# Design review: a minibinder against a Calditrichota phosphoesterase

The target is a phosphoesterase from Calditrichota.

Target sequence: MKVGLISDTHGYLAPEVFSIFEGVELILHAGDIGNEQVIAELSAIAPVKAVYGNSDRFPLVSRYKRMNFFRLQKFYVCLTHIVSSPKTFAFQLFKMDKNVDVVIFGHTHRAEQARFKDILFVNPGSASQPRYGKAKSVAIMVVSNENIKVDFKYF

Starting binder sequence: RPLAGSLEEIRRRERRAVDALQRGASGDELRPLLEDAARALGAADVRKVSRALDVAVGELPPYEIVEIAARYFAYRLGPRSVLAQFFASQ

Predicted starting complex, target first:
């Protein structure tokens, strides 16, 4: 299963995303969407699951949740915008009795991944507003029966 | 990615959507015109455009609805898309 990971679009979807996400079966948007037009444009590529971020306003904050939990095949996924640290967030998930395999997040505009206690944390970076001197980014997540692999795409 | 219809037929159907937008058509009136143009691209293209329109129609004004579809036609046809050309001239 091929999944597009995108975050921090801030109301702009770059045309490169249409080509990069060709053949994805699902798109996860980790917040700071900007407007509903971004969601509609992504929906032309594949079905979209989204959460709102700290810069999102009405009506986005009334249409999307702050945090989503769902399964992709055997893996339990948390989609959220802000993760202060993998350790702190993993503790919060344990207190909620959530047995999560992967956390998709955004906010920092930094493409990165890390593991903590068998939880994979992935930030696809910002598709519109990278940190100074950095490229825009998204990620492709491939979910198989055995594992999850993430490939970052810069443009 | 073969096209189901000719480029000329696709462009003709795109022009119908532009003309309707310029006459003040609603999102509900624009939807079938945009889907008809997408059908000339291919069956998968209809599904993709329809999914975008499910999000946009009823939520966004007609101009933005057609602009969203135009982004998809620009991806599929490049600068030869009538919809893409329309929004580039604005």
């Amino acid at each position: 299963m091929k999944v597009g990971l995108i975050s921090d679009t801030h109301g702009y979807l770059a045309p490169e995303v249409f080509s990069i996400f060709e053949g994805v079966e699902l798109i996860l948007h980790a917040g700071d969407i900007g407007n509903e037009q971004v969601i509609a444009e992504l929906s032309a590529i594949a079905p979209v699951k989204a959460v709102y971020g700290n810069s999102d306003r009405f009506p986005l904050v009334s249409r999307y949740k702050r945090m989503n939990f769902f399964r992709l095949q055997k893996f339990y996924v948390c989609l959220t915008h802000i993760v202060s640290s993998p350790k702190t967030f993993a503790f919060q998930l344990f207190k909620m009795d959530k047995n999560v395999d992967v956390v998709i997040f955004g906010h920092t505009h930094r493409a990165e991944q890390a593991r903590f206690k068998d939880i994979l944390f992935v930030n696809p970076g910002s598709a519109s507003q990278p940190r100074y001197g950095k490229a825009k980014s998204v990620a492709i997540m491939v979910v198989s029966n055995e594992n999850i692999k993430v490939d970052f795409k810069y443009f | 990615r073969p096209l189901a219809g000719s480029l000329e037929e696709i462009r003709r159907r795109e022009r119908r959507a532009v003309d309707a937008l310029q006459r003040g058509a609603s999102g509900d009136e624009l939807r079938p015109l945009l889907e008809d143009a997408a059908r000339a691209l291919g069956a998968a293209d209809v599904r993709k455009v329809s999914r975008a329109l499910d999000v946009a129609v009823g939520e966004l004004p007609p101009y933005e609805i057609v602009e969203i579809a135009a982004r998809y036609f620009a991806y599929r046809l490049g600068p030869r898309s009538v919809l893409a050309q329309f929004f580039a001239s604005q």

Every structure here is predicted, and every statement about binding is inferred from those predictions rather than measured.

## The binder's third and fourth helices

The first mutant has tryptophan in place of Lys48, in helix 3, and isoleucine in place of Tyr75, in helix 4. Lys48 rests on target Ala44 and hydrogen-bonds to the backbone of target Ile45, while Tyr75 lies against target Phe18 and hydrogen-bonds to target Glu22. This mutant is predicted to bind far more loosely, and the starting design remains the parent sequence. No reliable complex emerges, so the loss cannot be assigned to either mutation.

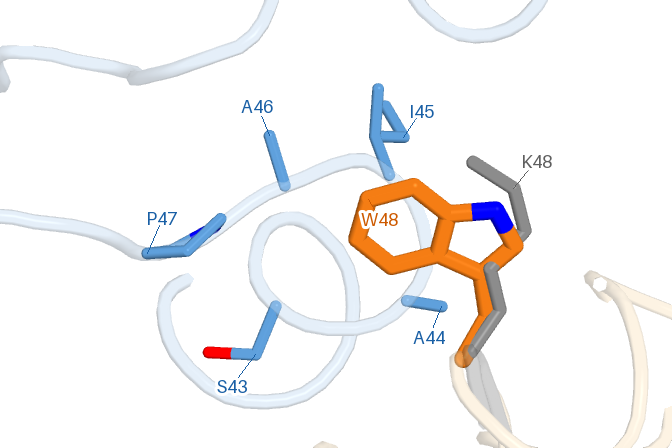
Tryptophan (orange) in place of Lys48 (gray), overlaid on the parent's pose, with target residues Ser43 to Pro47 in blue. Only one of the repeated predictions is pictured each time, with dashes for its possible hydrogen bonds; the text counts only contacts that most of the models share.

Next comes alanine in place of Val46, a helix 3 residue with no steady hold on the target. Following this mutation, predicted binding is greatly enhanced, and the mutant becomes the parent sequence. The alanine makes no steady contact either, so contacts do not explain the gain. A smaller side chain may let the binder's helices settle differently.

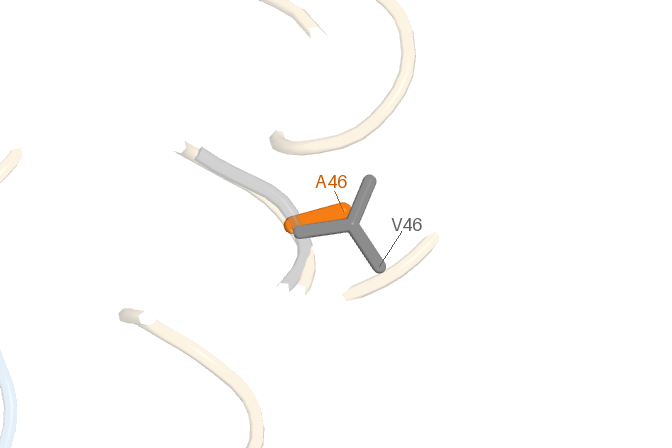
Alanine in place of binder Val46, with no target residue near enough to draw.

Leucine in place of Ile68 changes a helix 4 residue that sits against target Gln37, Ala40 and Glu41. The binder ends up binding far worse in the prediction, and the mutation is dropped. The mutant has no dependable placement on the target. Since leucine is the same size as isoleucine but branches farther from the backbone, shape probably matters here.

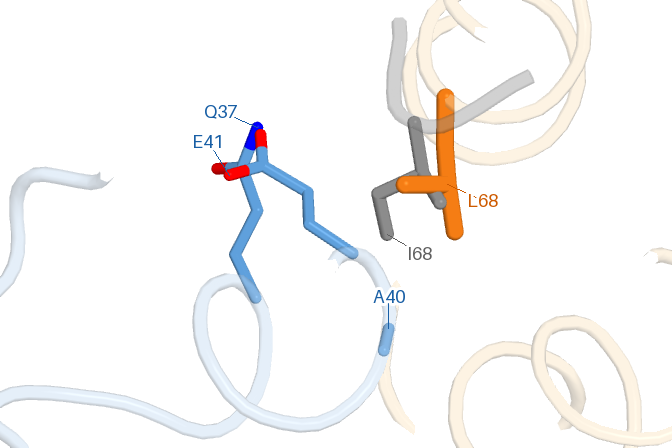
Leucine in place of Ile68, beside target Gln37, Ala40 and Glu41.

## The contact at target Ser43 and the binder's periphery

One mutant combines tyrosine in place of Arg51 with proline in place of Ile68. Arg51, in helix 3, hydrogen-bonds to the backbone of target Ser43 and lies along target Ser43, Ala46 and Pro47; Ile68 covers the patch around target Ala40. The pair is predicted to impair binding severely and is not kept. No convincing complex forms. Proline may distort helix 4 and tyrosine may miss the backbone bond, but these effects cannot be separated.

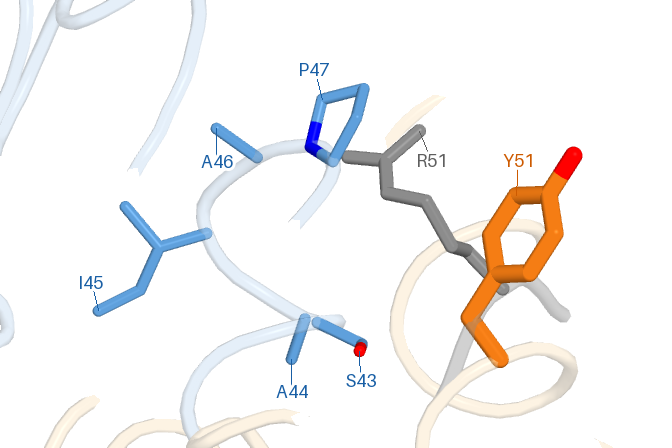
Tyrosine in place of Arg51, overlaid on the parent's pose beside target Ser43 to Pro47.

The binder is next altered by glutamate in place of Arg51, the partner of target Ser43. Its modelled grip is thereby greatly loosened, and the parent sequence stands. The mutant cannot be placed with confidence. A glutamate side chain cannot donate a hydrogen bond to a backbone carbonyl, and its negative charge may suit this rather acidic target face poorly.

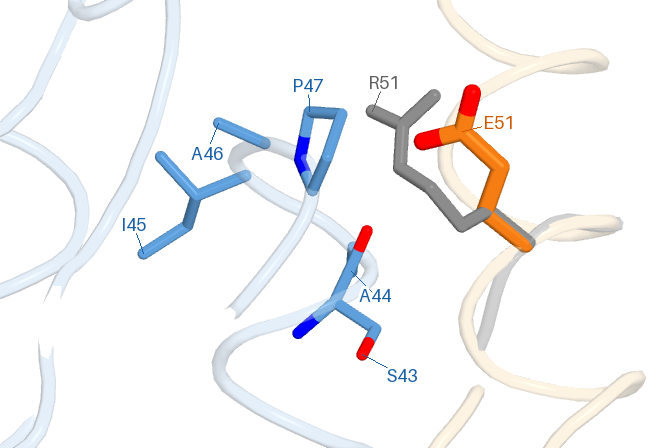
Glutamate in place of Arg51, overlaid on the parent's pose beside target Ser43 to Pro47.

Glutamate in place of binder Ala44, in helix 3, comes with arginine in place of binder Tyr63, in helix 4. Neither original residue touches the target steadily. The predicted consequence is strengthened binding, and both mutations enter the parent sequence. The new residues also lack steady contacts, leaving the gain unexplained and the share of each unknown.

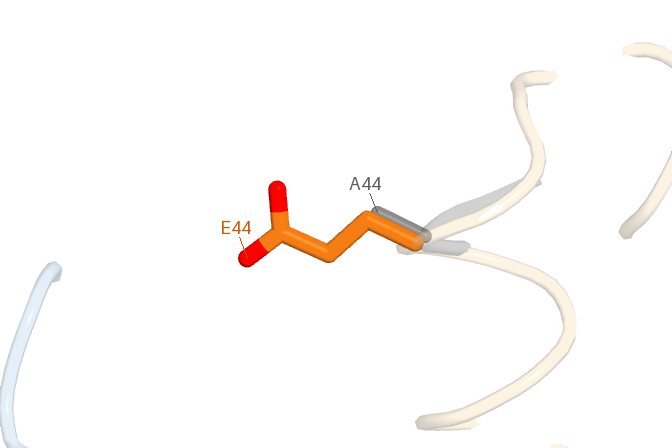
Glutamate in place of binder Ala44, with no target residue near enough to draw.

Another mutant has methionine in place of Arg51 and lysine in place of Glu59. Arg51 holds the stretch around target Ser43, and Glu59, in the loop between helices 3 and 4, forms a salt bridge with target Arg63. The mutant is predicted to bind much like the parent sequence, which is retained. Met51 only grazes target Ser43, but Lys59 meets target Glu36 and Arg63 and forms a salt bridge with the former. Binder Tyr75 also gains packing against target Glu22. A gain in the loop may offset a loss at position 51, though neither mutation is tested alone.

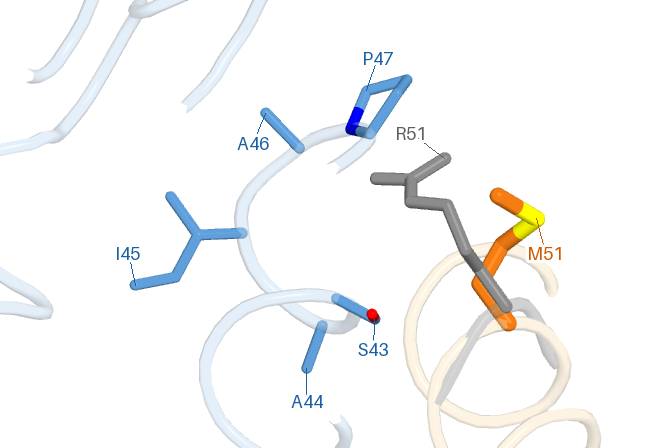
Methionine in place of Arg51, beside target Ser43 to Pro47.

## Packing around target Ala40 and Ala44

Threonine in place of Lys48 replaces a residue that still rests on target Ala44, although the current parent sequence lacks its earlier backbone hydrogen bond. Following this mutation, computed binding is sharply reduced, and lysine stays. No trustworthy binding arrangement is found. Threonine is short and less favorable in a helix, so it may fail to reproduce the contact made by lysine's long, flexible chain.

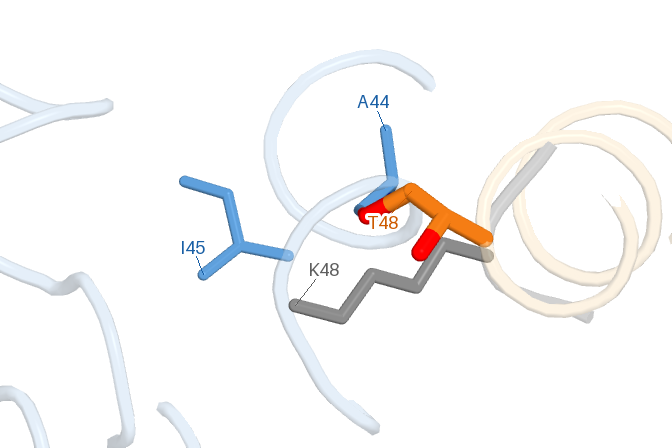
Threonine in place of Lys48, beside target Ala44 and Ile45.

Leucine in place of Lys48 is paired with aspartate in place of Ala56, both in helix 3. Lys48 leans on target Ala44, while Ala56 only brushes target Ala40. With this pair the binder is predicted to end up binding far worse, and neither is kept. The complex is too uncertain to read. Leucine may fit less well than lysine, or aspartate may bring an unwelcome charge to the edge of a nonpolar contact.

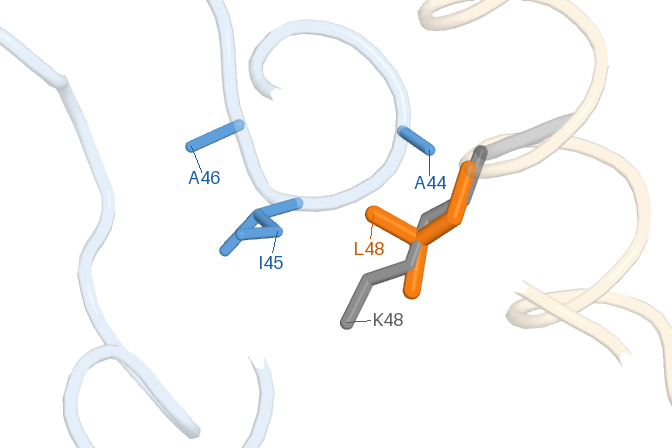
Leucine in place of Lys48, overlaid on the parent's pose beside target Ala44, Ile45 and Ala46.

In helix 4, leucine in place of Ile68 now comes with methionine in place of Tyr75. Ile68 contacts target Gln37, Ala40 and Glu41, and Tyr75 engages target Phe18 and Glu22. The combination is expected to impair binding greatly and is discarded. It yields no reliable pose. Leucine alone already brings a large predicted loss, so this says little about methionine except that it offers no rescue.

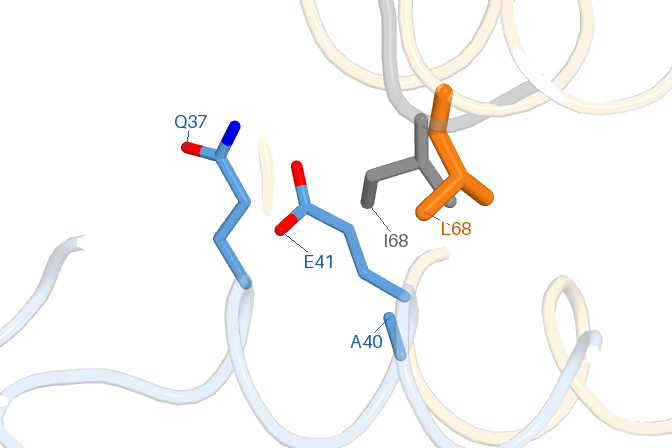
Leucine in place of Ile68, with target Gln37, Ala40 and Glu41 alongside.

The binder is then altered by phenylalanine in place of Ala52, a helix 3 residue that sits against target Ala44. Its predicted grip is loosened considerably, and the parent sequence is unchanged. The mutant finds no clear seat on the target. Two facing alanines allow helices to approach closely, and an aromatic ring probably has no room between them.

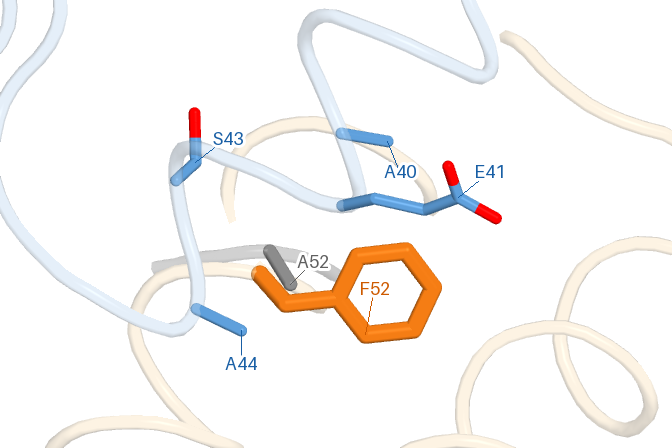
Phenylalanine in place of Ala52, beside target Ala40, Glu41, Ser43 and Ala44.

Methionine in place of Ala52 puts a flexible side chain at the same contact with target Ala44. The computed consequence is much weaker binding, so alanine stays. Met52 does lie against target Ala40 and Ala44, but binder Tyr75 loses its hydrogen bond to target Glu22. Together with the phenylalanine result, this suggests that bulk here shifts the binder and disturbs contacts elsewhere.

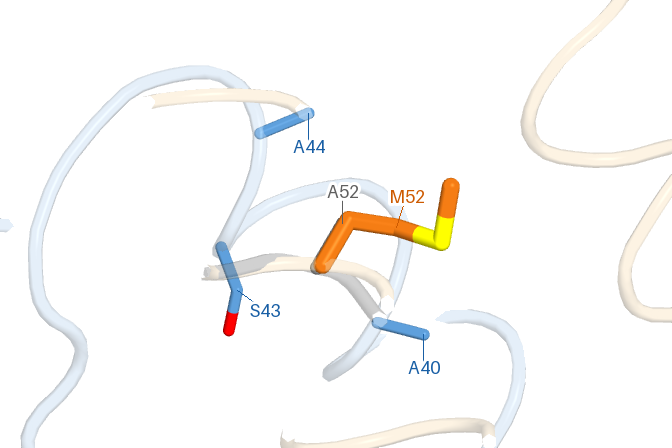
Methionine in place of Ala52, beside target Ala40, Ser43 and Ala44.

Valine in place of Lys48 comes with serine in place of Glu67. Lys48 contacts target Ala44, and Glu67, in helix 4, just reaches target Gln37. This mutant is predicted to bind far more loosely and is set aside. Its position on the target is unresolved. Serine may contribute, but every mutant lacking Lys48 fares badly, which points to the loss of lysine as the likelier cause.

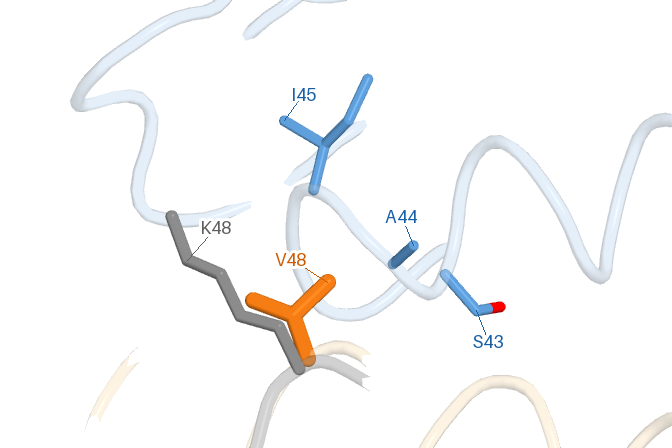
Valine in place of Lys48, overlaid on the parent's pose beside target Ser43, Ala44 and Ile45.

## Polar contacts at target Glu36, Glu22 and Ser43

Arginine in place of Glu59 reverses the charge of the loop residue that forms a salt bridge with target Arg63. Following this mutation, predicted binding is enhanced, and the mutant becomes the parent sequence. Arg59 lies against target Glu36 and Arg63 and makes a salt bridge with Glu36, as lysine does at this position. The new pairing and packing apparently outweigh repulsion from the target's nearby arginine.

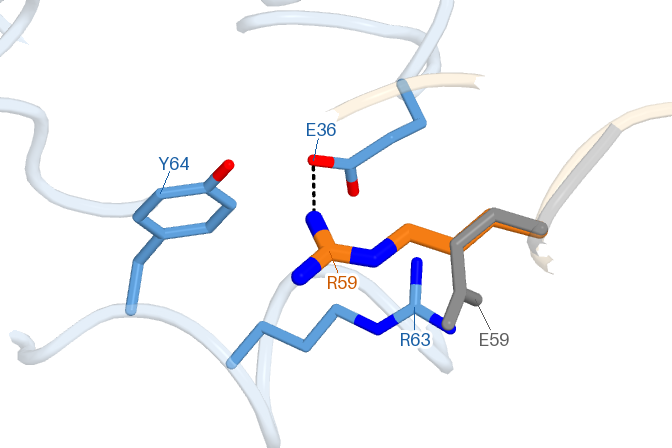
Arginine in place of Glu59, beside target Glu36, Arg63 and Tyr64.

Alanine in place of Tyr75 changes the residue whose ring meets target Phe18 and which hydrogen-bonds to target Glu22. The binder ends up binding worse in the model, and tyrosine is retained. Ala75 has no steady contact with the target, probably because it is too short to reach either partner. Both interactions vanish together, so their separate worth is unknown.

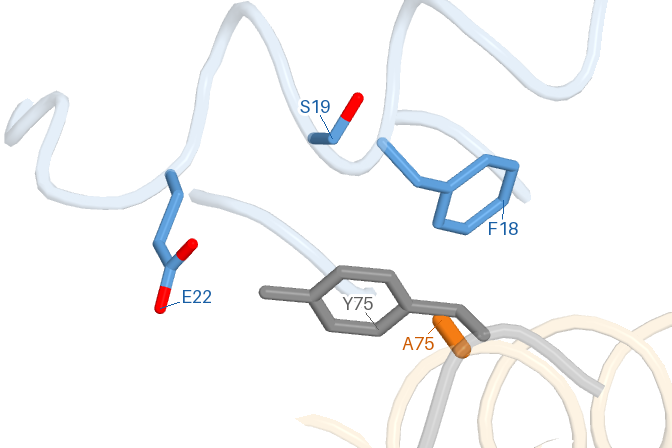
Alanine in place of Tyr75, with target Phe18, Ser19 and Glu22.

Valine in place of Arg51 replaces the side chain that spans target Ser43, Ala46 and Pro47 and bonds to the Ser43 backbone. The mutation is predicted to impair binding severely and is not carried forward. Val51 touches only target Ser43, without the hydrogen bond, and binder Val55 loses contact with target Glu36. Arginine's combination of reach and hydrogen bonding is probably what the replacements tried here lack.

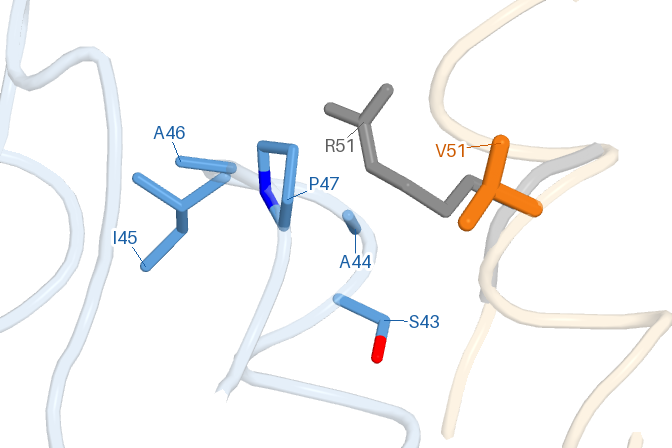
Valine in place of Arg51, beside target Ser43 to Pro47.

## The interface as a whole

The best design has glutamate in place of Ala44, alanine in place of Val46, arginine in place of Glu59 and arginine in place of Tyr63. It is predicted to bind far better than the starting design, with a confidently modelled interface.

Final binder sequence: RPLAGSLEEIRRRERRAVDALQRGASGDELRPLLEDAARALGAEDARKVSRALDVAVGRLPPREIVEIAARYFAYRLGPRSVLAQFFASQ

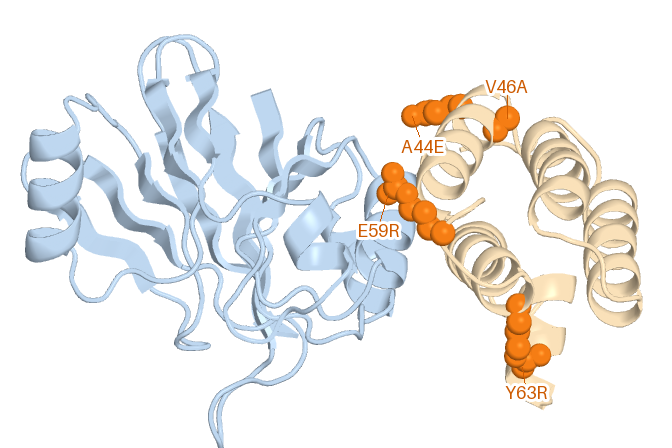
The final complex, with the target in pale blue, the binder in pale orange and the side chains that differ from the start as orange spheres.

The predictions favor a binder that fits closely around the target helix running from Glu36 to Ile45. On binder helix 3, that means a long, flexible Lys48 and a small Ala52 against target Ala44, with Arg51 reaching the backbone of target Ser43. On helix 4, it means the particular branching of Ile68 over target Ala40, and an aromatic, hydrogen-bonding Tyr75 facing target Phe18 and Glu22. In the loop, a positive Arg59 paired with target Glu36 is preferred to glutamate.

Other binder contacts are modelled but untested by mutation. Val55 covers target Glu36, Ile39 and Ala40, and Leu60 meets target Glu36 and Gln37. Arg71 touches target Phe18 and forms a salt bridge with target Glu41, while Tyr72 rests on target Phe18 and Ala44.

The predictions argue against bulk at binder position 52, leucine at 68, alanine at 75, a short or acidic residue at 51, and replacing Lys48. They also favor keeping binder Ala46 and the binder's Glu44 and Arg63 pair, which improve computed binding without any steady contact with the target.